# A minibinder interface on electron transfer flavoprotein subunit alpha

The binder covered a surface of β-strands and adjoining loops on bacterial electron transfer flavoprotein subunit alpha, where hydrophobic side chains lay among basic ones. All structures and outcomes described here were computed predictions, not laboratory measurements.

Target sequence: MTRVLAVLEQRDGKLRKVSFEVVTAARRLTDAVDAIVSDTSDREGCATAIAERAKAGGYRAVVFAATATGKDLAPRVAAKLGVGVAADLTDVAADGSGFLVTRPVYAGKALLKVKVTSQPAVLSLRPNVFTPDERAASVTPETLPVTSSGRVRVREIKAAPAGTLDVAEAQVIISGGRGLKEPANFKVLEELAHAFGGQAAVGASRAVVDAGWRAHADQVGQTGKTVSPSLYIAVGISGAIQHLAGMRTAKVIVAINKDKDAPIFKVADYGVVGDLFEIVPKLTEEIRKLHG

Starting binder, 79 residues: MTKAQRKRAVDALLDFADRVARDDDEARELRFDLLDAFAPLADDIERITVEPNGDNFARDARLTIDEDGRSEFTSDDDD

The binder's first strand paired with the target backbone from Leu111 to Lys115, while its second helix lay against target Ala86, Arg103 and Tyr106. Each mutant was compared with the parent, the best design up to that point. Mutated residues always belong to the binder, and their contact partners to the target.

## The helix and the paired strand

The first mutant had valine in place of Pro40, valine in place of Asp44 and aspartate in place of Glu51. Helix residue Pro40 had grazed Gly84 and Val85, loop residue Asp44 had hydrogen-bonded to Gly84 and Thr117, and strand residue Glu51 had formed a salt bridge with Lys113. These mutations were predicted to weaken binding greatly, and the parent was kept. The mutant could not be placed reliably on the target, so loss of the Asp44 side-chain hydrogen bond was only a possible cause.

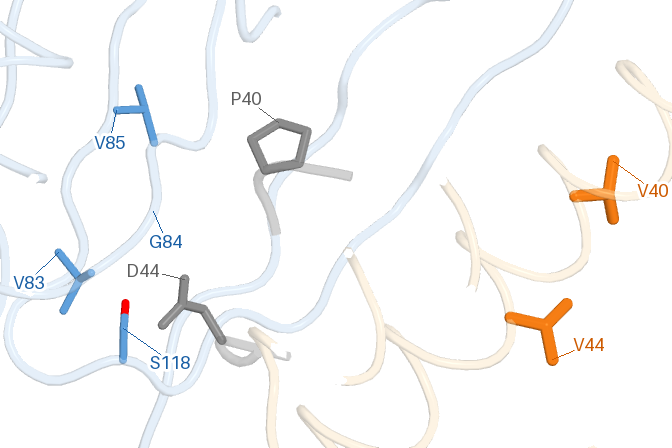
Valines in place of Asp44 and Pro40, overlaid on the parent's pose near target Val83, Gly84, Val85 and Ser118, with old side chains gray, new ones orange and target residues blue. Only one of the repeated predictions is pictured each time, with dashes for its possible hydrogen bonds; the description keeps to bonds found in a majority of the models.

Next came tryptophan in place of Glu29, asparagine in place of Pro52 and leucine in place of Asn56. Helix residue Glu29 had rested against Tyr106 and loop residue Asn56 against Lys109, while strand residue Pro52 had brushed Lys109 and Ala110. The combination was modelled as affinity-reducing and was dropped. Trp29 additionally reached Gln222, Ile241 and Gln242, but binder Ile48 lost contact with Val114, suggesting that the added bulk came at the strand's expense.

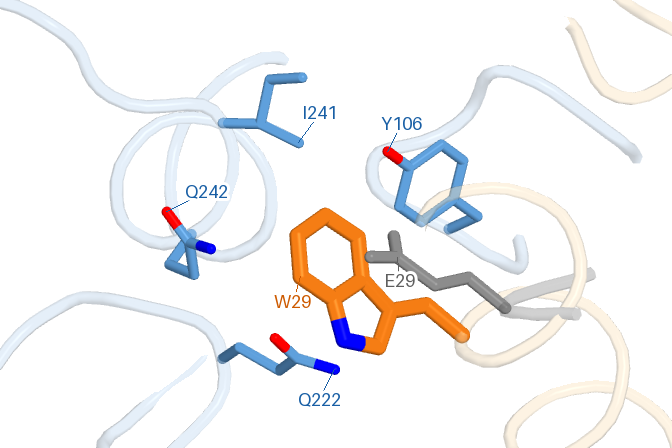
Tryptophan in place of Glu29, with target Tyr106, Gln222, Ile241 and Gln242.

Another mutant carried glutamine in place of Glu26, glutamate in place of Asp36 and tryptophan in place of Arg47. The old residues had formed salt bridges with Lys109, Arg103 and Asp95, respectively. Predicted affinity moved upward, and this mutant became the parent. All those bridges disappeared, but Trp47 kept the strand's backbone bond to Lys115 and lay against Leu100, Lys113, Val114 and Lys115. Covering this nonpolar surface, lysine stems included, plausibly outweighed the lost charge pairs, although no mutation was tested alone.

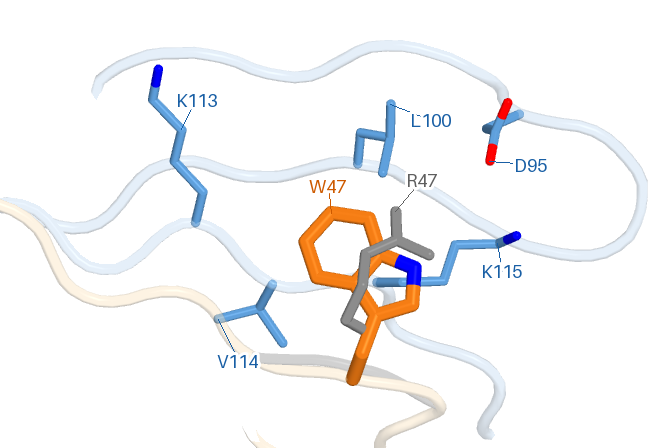
Tryptophan in place of Arg47, with target Asp95, Leu100, Lys113, Val114 and Lys115.

The helix then received phenylalanine in place of Leu30 and glutamate in place of Asp33. Both old residues had touched Tyr106, with Asp33 also hydrogen-bonding to its backbone. With these mutations, the binder was expected to bind more tightly, and both were carried forward. Glu33 preserved the aspartate's contacts, while Phe30 reached Ala110 as well as Tyr106, perhaps filling the space beside this target loop more completely.

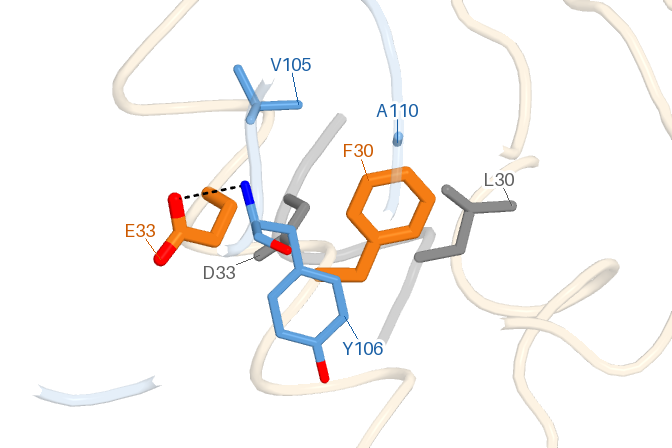
Glutamate in place of Asp33 and phenylalanine in place of Leu30, with target Val105, Tyr106 and Ala110.

Glycine in place of Asp43 was combined with phenylalanine in place of Ile45 and methionine in place of Ile48. In the loop, Asp43 had lacked a stable partner and Ile45 had touched Val114; in the strand, Ile48 had touched Leu112 and Val114. The set strengthened predicted binding and gave the new parent. Phe45 and Met48 kept the same partners, binder Leu41 gained Val114, and binder Pro40 gained a backbone bond to Val85, although Glu33 lost its bond to Tyr106. A flexible glycine and reshaped hydrophobic side chains may together have seated this segment better.

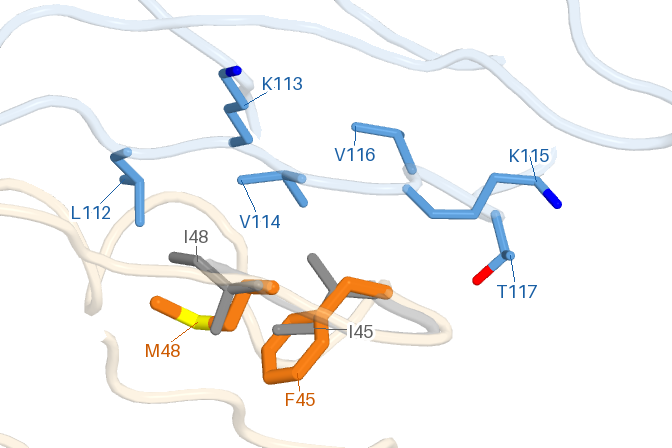
Phenylalanine in place of Ile45 and methionine in place of Ile48, with target Leu112 through Thr117.

## Along the target's basic side chains

The next mutant had tryptophan in place of Gln26, glutamate in place of Thr49 and isoleucine in place of Glu51. Gln26 had touched Tyr106, while Thr49 and Glu51 had paired with the backbone of Lys113 and Leu111, respectively. The change was computed to reduce affinity and was not kept. The pairing persisted and Ile51 met Lys113, while binder Asn53 stopped resting on Lys109. These small differences did not clearly explain the decline.

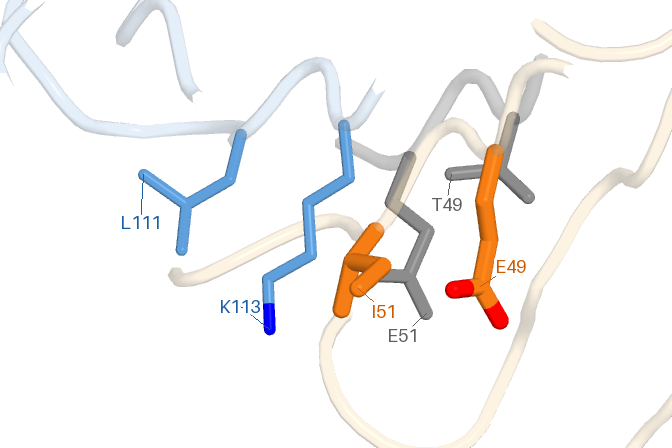
Isoleucine in place of Glu51 and glutamate in place of Thr49, with target Leu111 and Lys113.

Tyrosine in place of Phe30 came with valine in place of Ala37 and leucine in place of Glu46. Phe30 had contacted Tyr106 and Ala110, helix residue Ala37 had touched Arg103, and strand residue Glu46 had formed a salt bridge with Lys115. Modelled affinity fell steeply, so the parent stood. Val37 added Leu112, but the salt bridge vanished, Tyr30 lost Ala110, and binder Gln26 and Glu29 left Tyr106. A displaced helix and the missing charge pair could both have contributed.

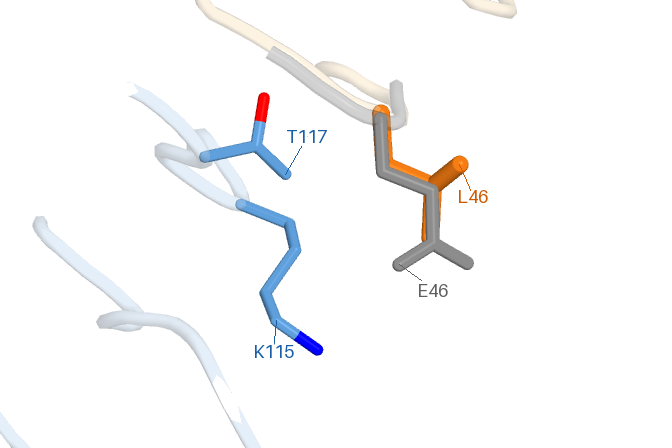
Leucine in place of Glu46, with target Lys115 and Thr117.

Glutamate in place of Ala37 and glutamine in place of Asn56 altered residues that had touched Arg103 and Lys109, respectively. The binder was then predicted to bind more loosely, and the pair was set aside. Glu37 nevertheless gained Val105 and a salt bridge with Arg103, and Gln56 hydrogen-bonded to Arg248. The contacts did not account for the loss, though partly burying a carboxylate may have cost more than the bridge returned.

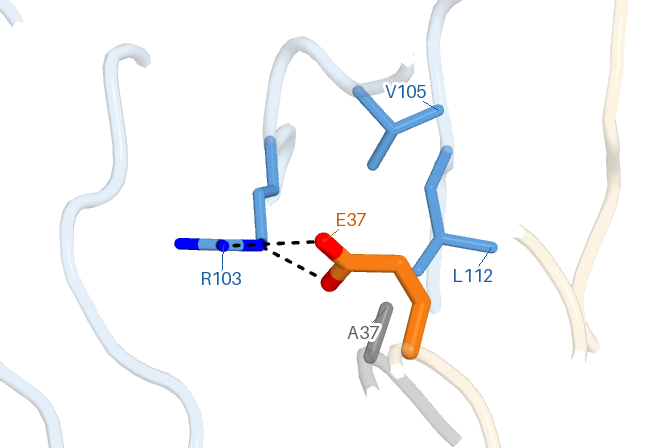
Glutamate in place of Ala37, with target Arg103, Val105 and Leu112.

A helix mutant carried proline in place of Glu33, arginine in place of Ala37 and alanine in place of Leu41. Glu33 had lain against Tyr106, Ala37 against Arg103, and Leu41 against Ala86 and Val114. The mutations greatly weakened predicted binding and were discarded. Pro33 and Ala41 only skimmed the target, and Arg37 made a backbone hydrogen bond with Arg103. Proline probably disturbed the helix, while alanine removed hydrophobic bulk and arginine brought like charges together.

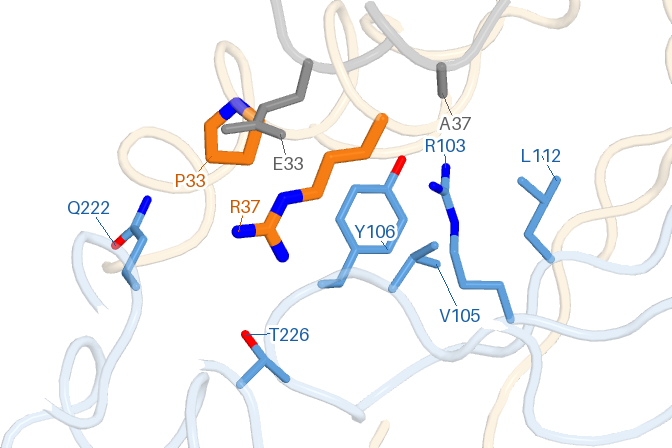
Arginine in place of Ala37 and proline in place of Glu33, with target Arg103, Val105, Tyr106, Leu112 and Gln222.

## The helix end, loop and adjoining strand

Threonine in place of Ala37 was joined by histidine in place of Asp44 and leucine in place of Glu51. Ala37 had touched Arg103, Asp44 had engaged Gly84, Thr117 and Ser118, and Glu51 had paired with Leu111. This was an affinity-reducing change in the model, and the parent remained. Thr37 added Leu112, His44 exchanged Ser118 for Val83 while retaining its hydrogen bonds, and Leu51 lay against Leu111 and Lys113. The contacts offered no clear cause, though crowding at binder position 37 would fit the other substitutions there.

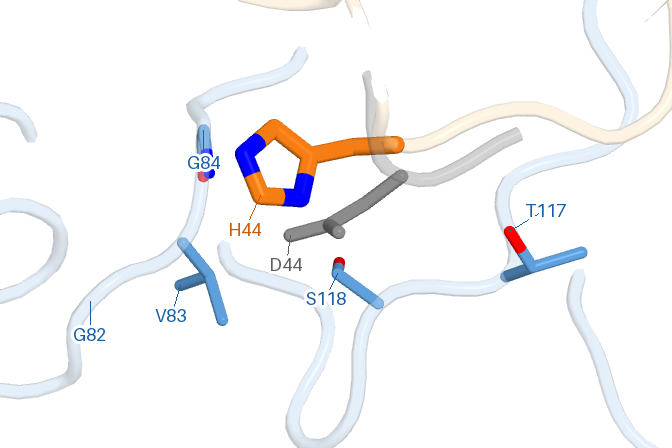
Histidine in place of Asp44, with target Gly82, Val83, Gly84, Thr117 and Ser118.

Another mutant had methionine in place of Glu29, isoleucine in place of Pro40 and aspartate in place of Met48. Glu29 had hydrogen-bonded to Tyr106, the Pro40 backbone had bonded to Val85, and Met48 had covered Leu112 and Val114. Computed affinity dropped sharply, and the mutant was rejected. Both hydrogen bonds disappeared, and Asp48 lost Val114. Placing a charge on this hydrophobic patch was a likely contributor.

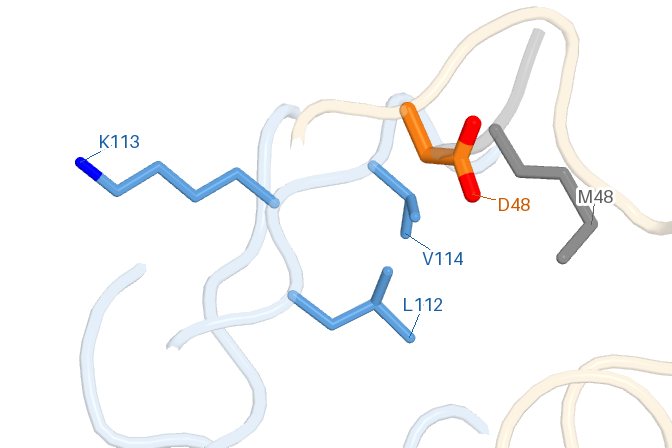
Aspartate in place of Met48, with target Leu112, Lys113 and Val114.

Leucine in place of Pro40 and tyrosine in place of Glu51 changed residues that had made backbone bonds to Val85 and Leu111, respectively. The binder was expected to bind about as before, and the parent was retained. Both bonds survived, and Tyr51 also leaned on Leu111. Because these bonds used the main chain, they could presumably accommodate some different side chains.

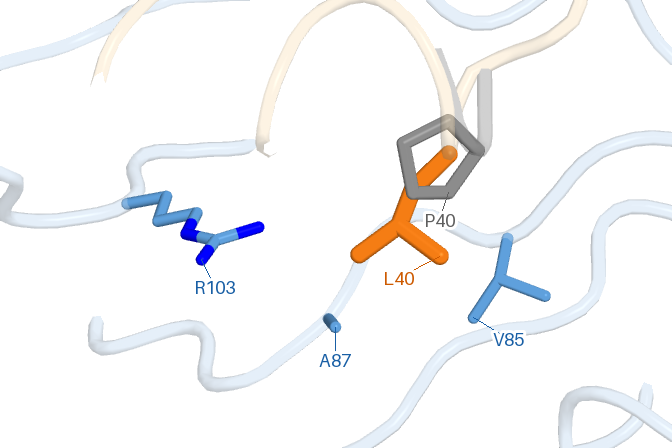
Leucine in place of Pro40, with target Val85, Ala87 and Arg103.

Leucine in place of Phe30, a reversion, accompanied tyrosine in place of Leu41. Phe30 had touched Tyr106 and Ala110, and Leu41 had touched Ala86 and Val114. The pair weakened modelled binding and was not adopted. Leu30 lost Ala110. Tyr41 added Leu112 and Val116, but the bonds from binder Pro40 to Val85 and Asp44 to Gly84 were lost, suggesting that the larger ring pushed the helix end outward.

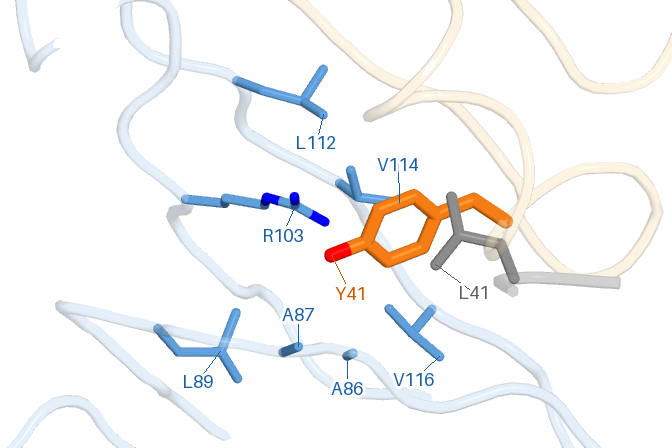
Tyrosine in place of Leu41, with target residues including Ala86, Leu112, Val114 and Val116.

The strand received leucine in place of Met48 and valine in place of Pro52. Met48 had covered Leu112 and Val114, whereas Pro52 had only brushed Lys109 and Ala110. The change was predicted to be roughly affinity-neutral, leaving the parent in place. Leu48 kept both partners and Val52 settled against Ala110, a gain perhaps offset when binder Asn53 lost its hydrogen bonds to Gly108 and Lys109.

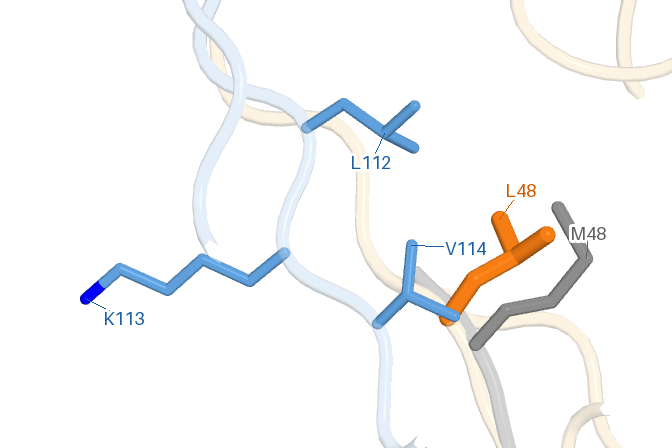
Leucine in place of Met48, with target Leu112, Lys113 and Val114.

## The whole interface

The best design was the fifth mutant, which had accumulated Gln26, Phe30, Glu33, Glu36, Gly43, Phe45, Trp47 and Met48. Its interface was modelled with confidence, and its predicted binding far exceeded that of the starting binder.

Final sequence: MTKAQRKRAVDALLDFADRVARDDDQAREFRFELLEAFAPLAGDFEWMTVEPNGDNFARDARLTIDEDGRSEFTSDDDD

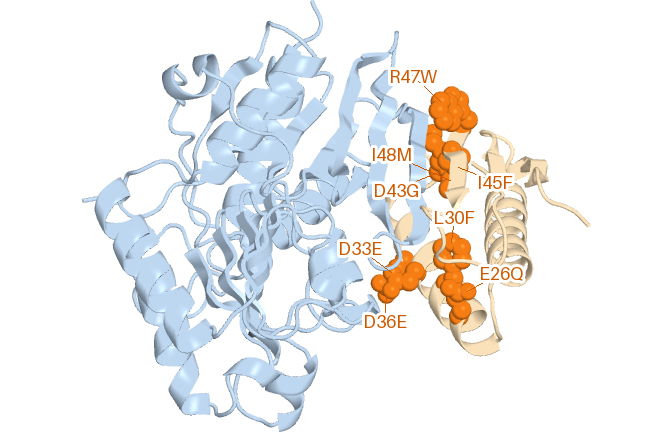
The final complex, with the target pale blue, the binder pale orange and side chains that differ from the start as orange spheres.

The predictions favored a binder strand paired with target Leu111 through Lys115, flanked by hydrogen bonds from binder Asp44 and Asn53. Preferred binder side chains included glutamate at 46 beside target Lys115, tryptophan at 47 over target Leu100, and hydrophobic residues at 41, 45 and 48 around target Val114, with methionine or leucine serving at 48. On the helix, they favored phenylalanine at 30 and glutamates at 29 and 33 around target Tyr106, with a small alanine at 37 facing target Arg103.

The predictions disfavored designs with a larger residue at binder position 37, a mid-helix proline, aspartate at 48, alanine or tyrosine at 41, or replacements for Asp44 or Asn56. Extra contacts and salt bridges did not reliably improve predicted binding. Because mutations always came in groups, each positional preference remained an inference.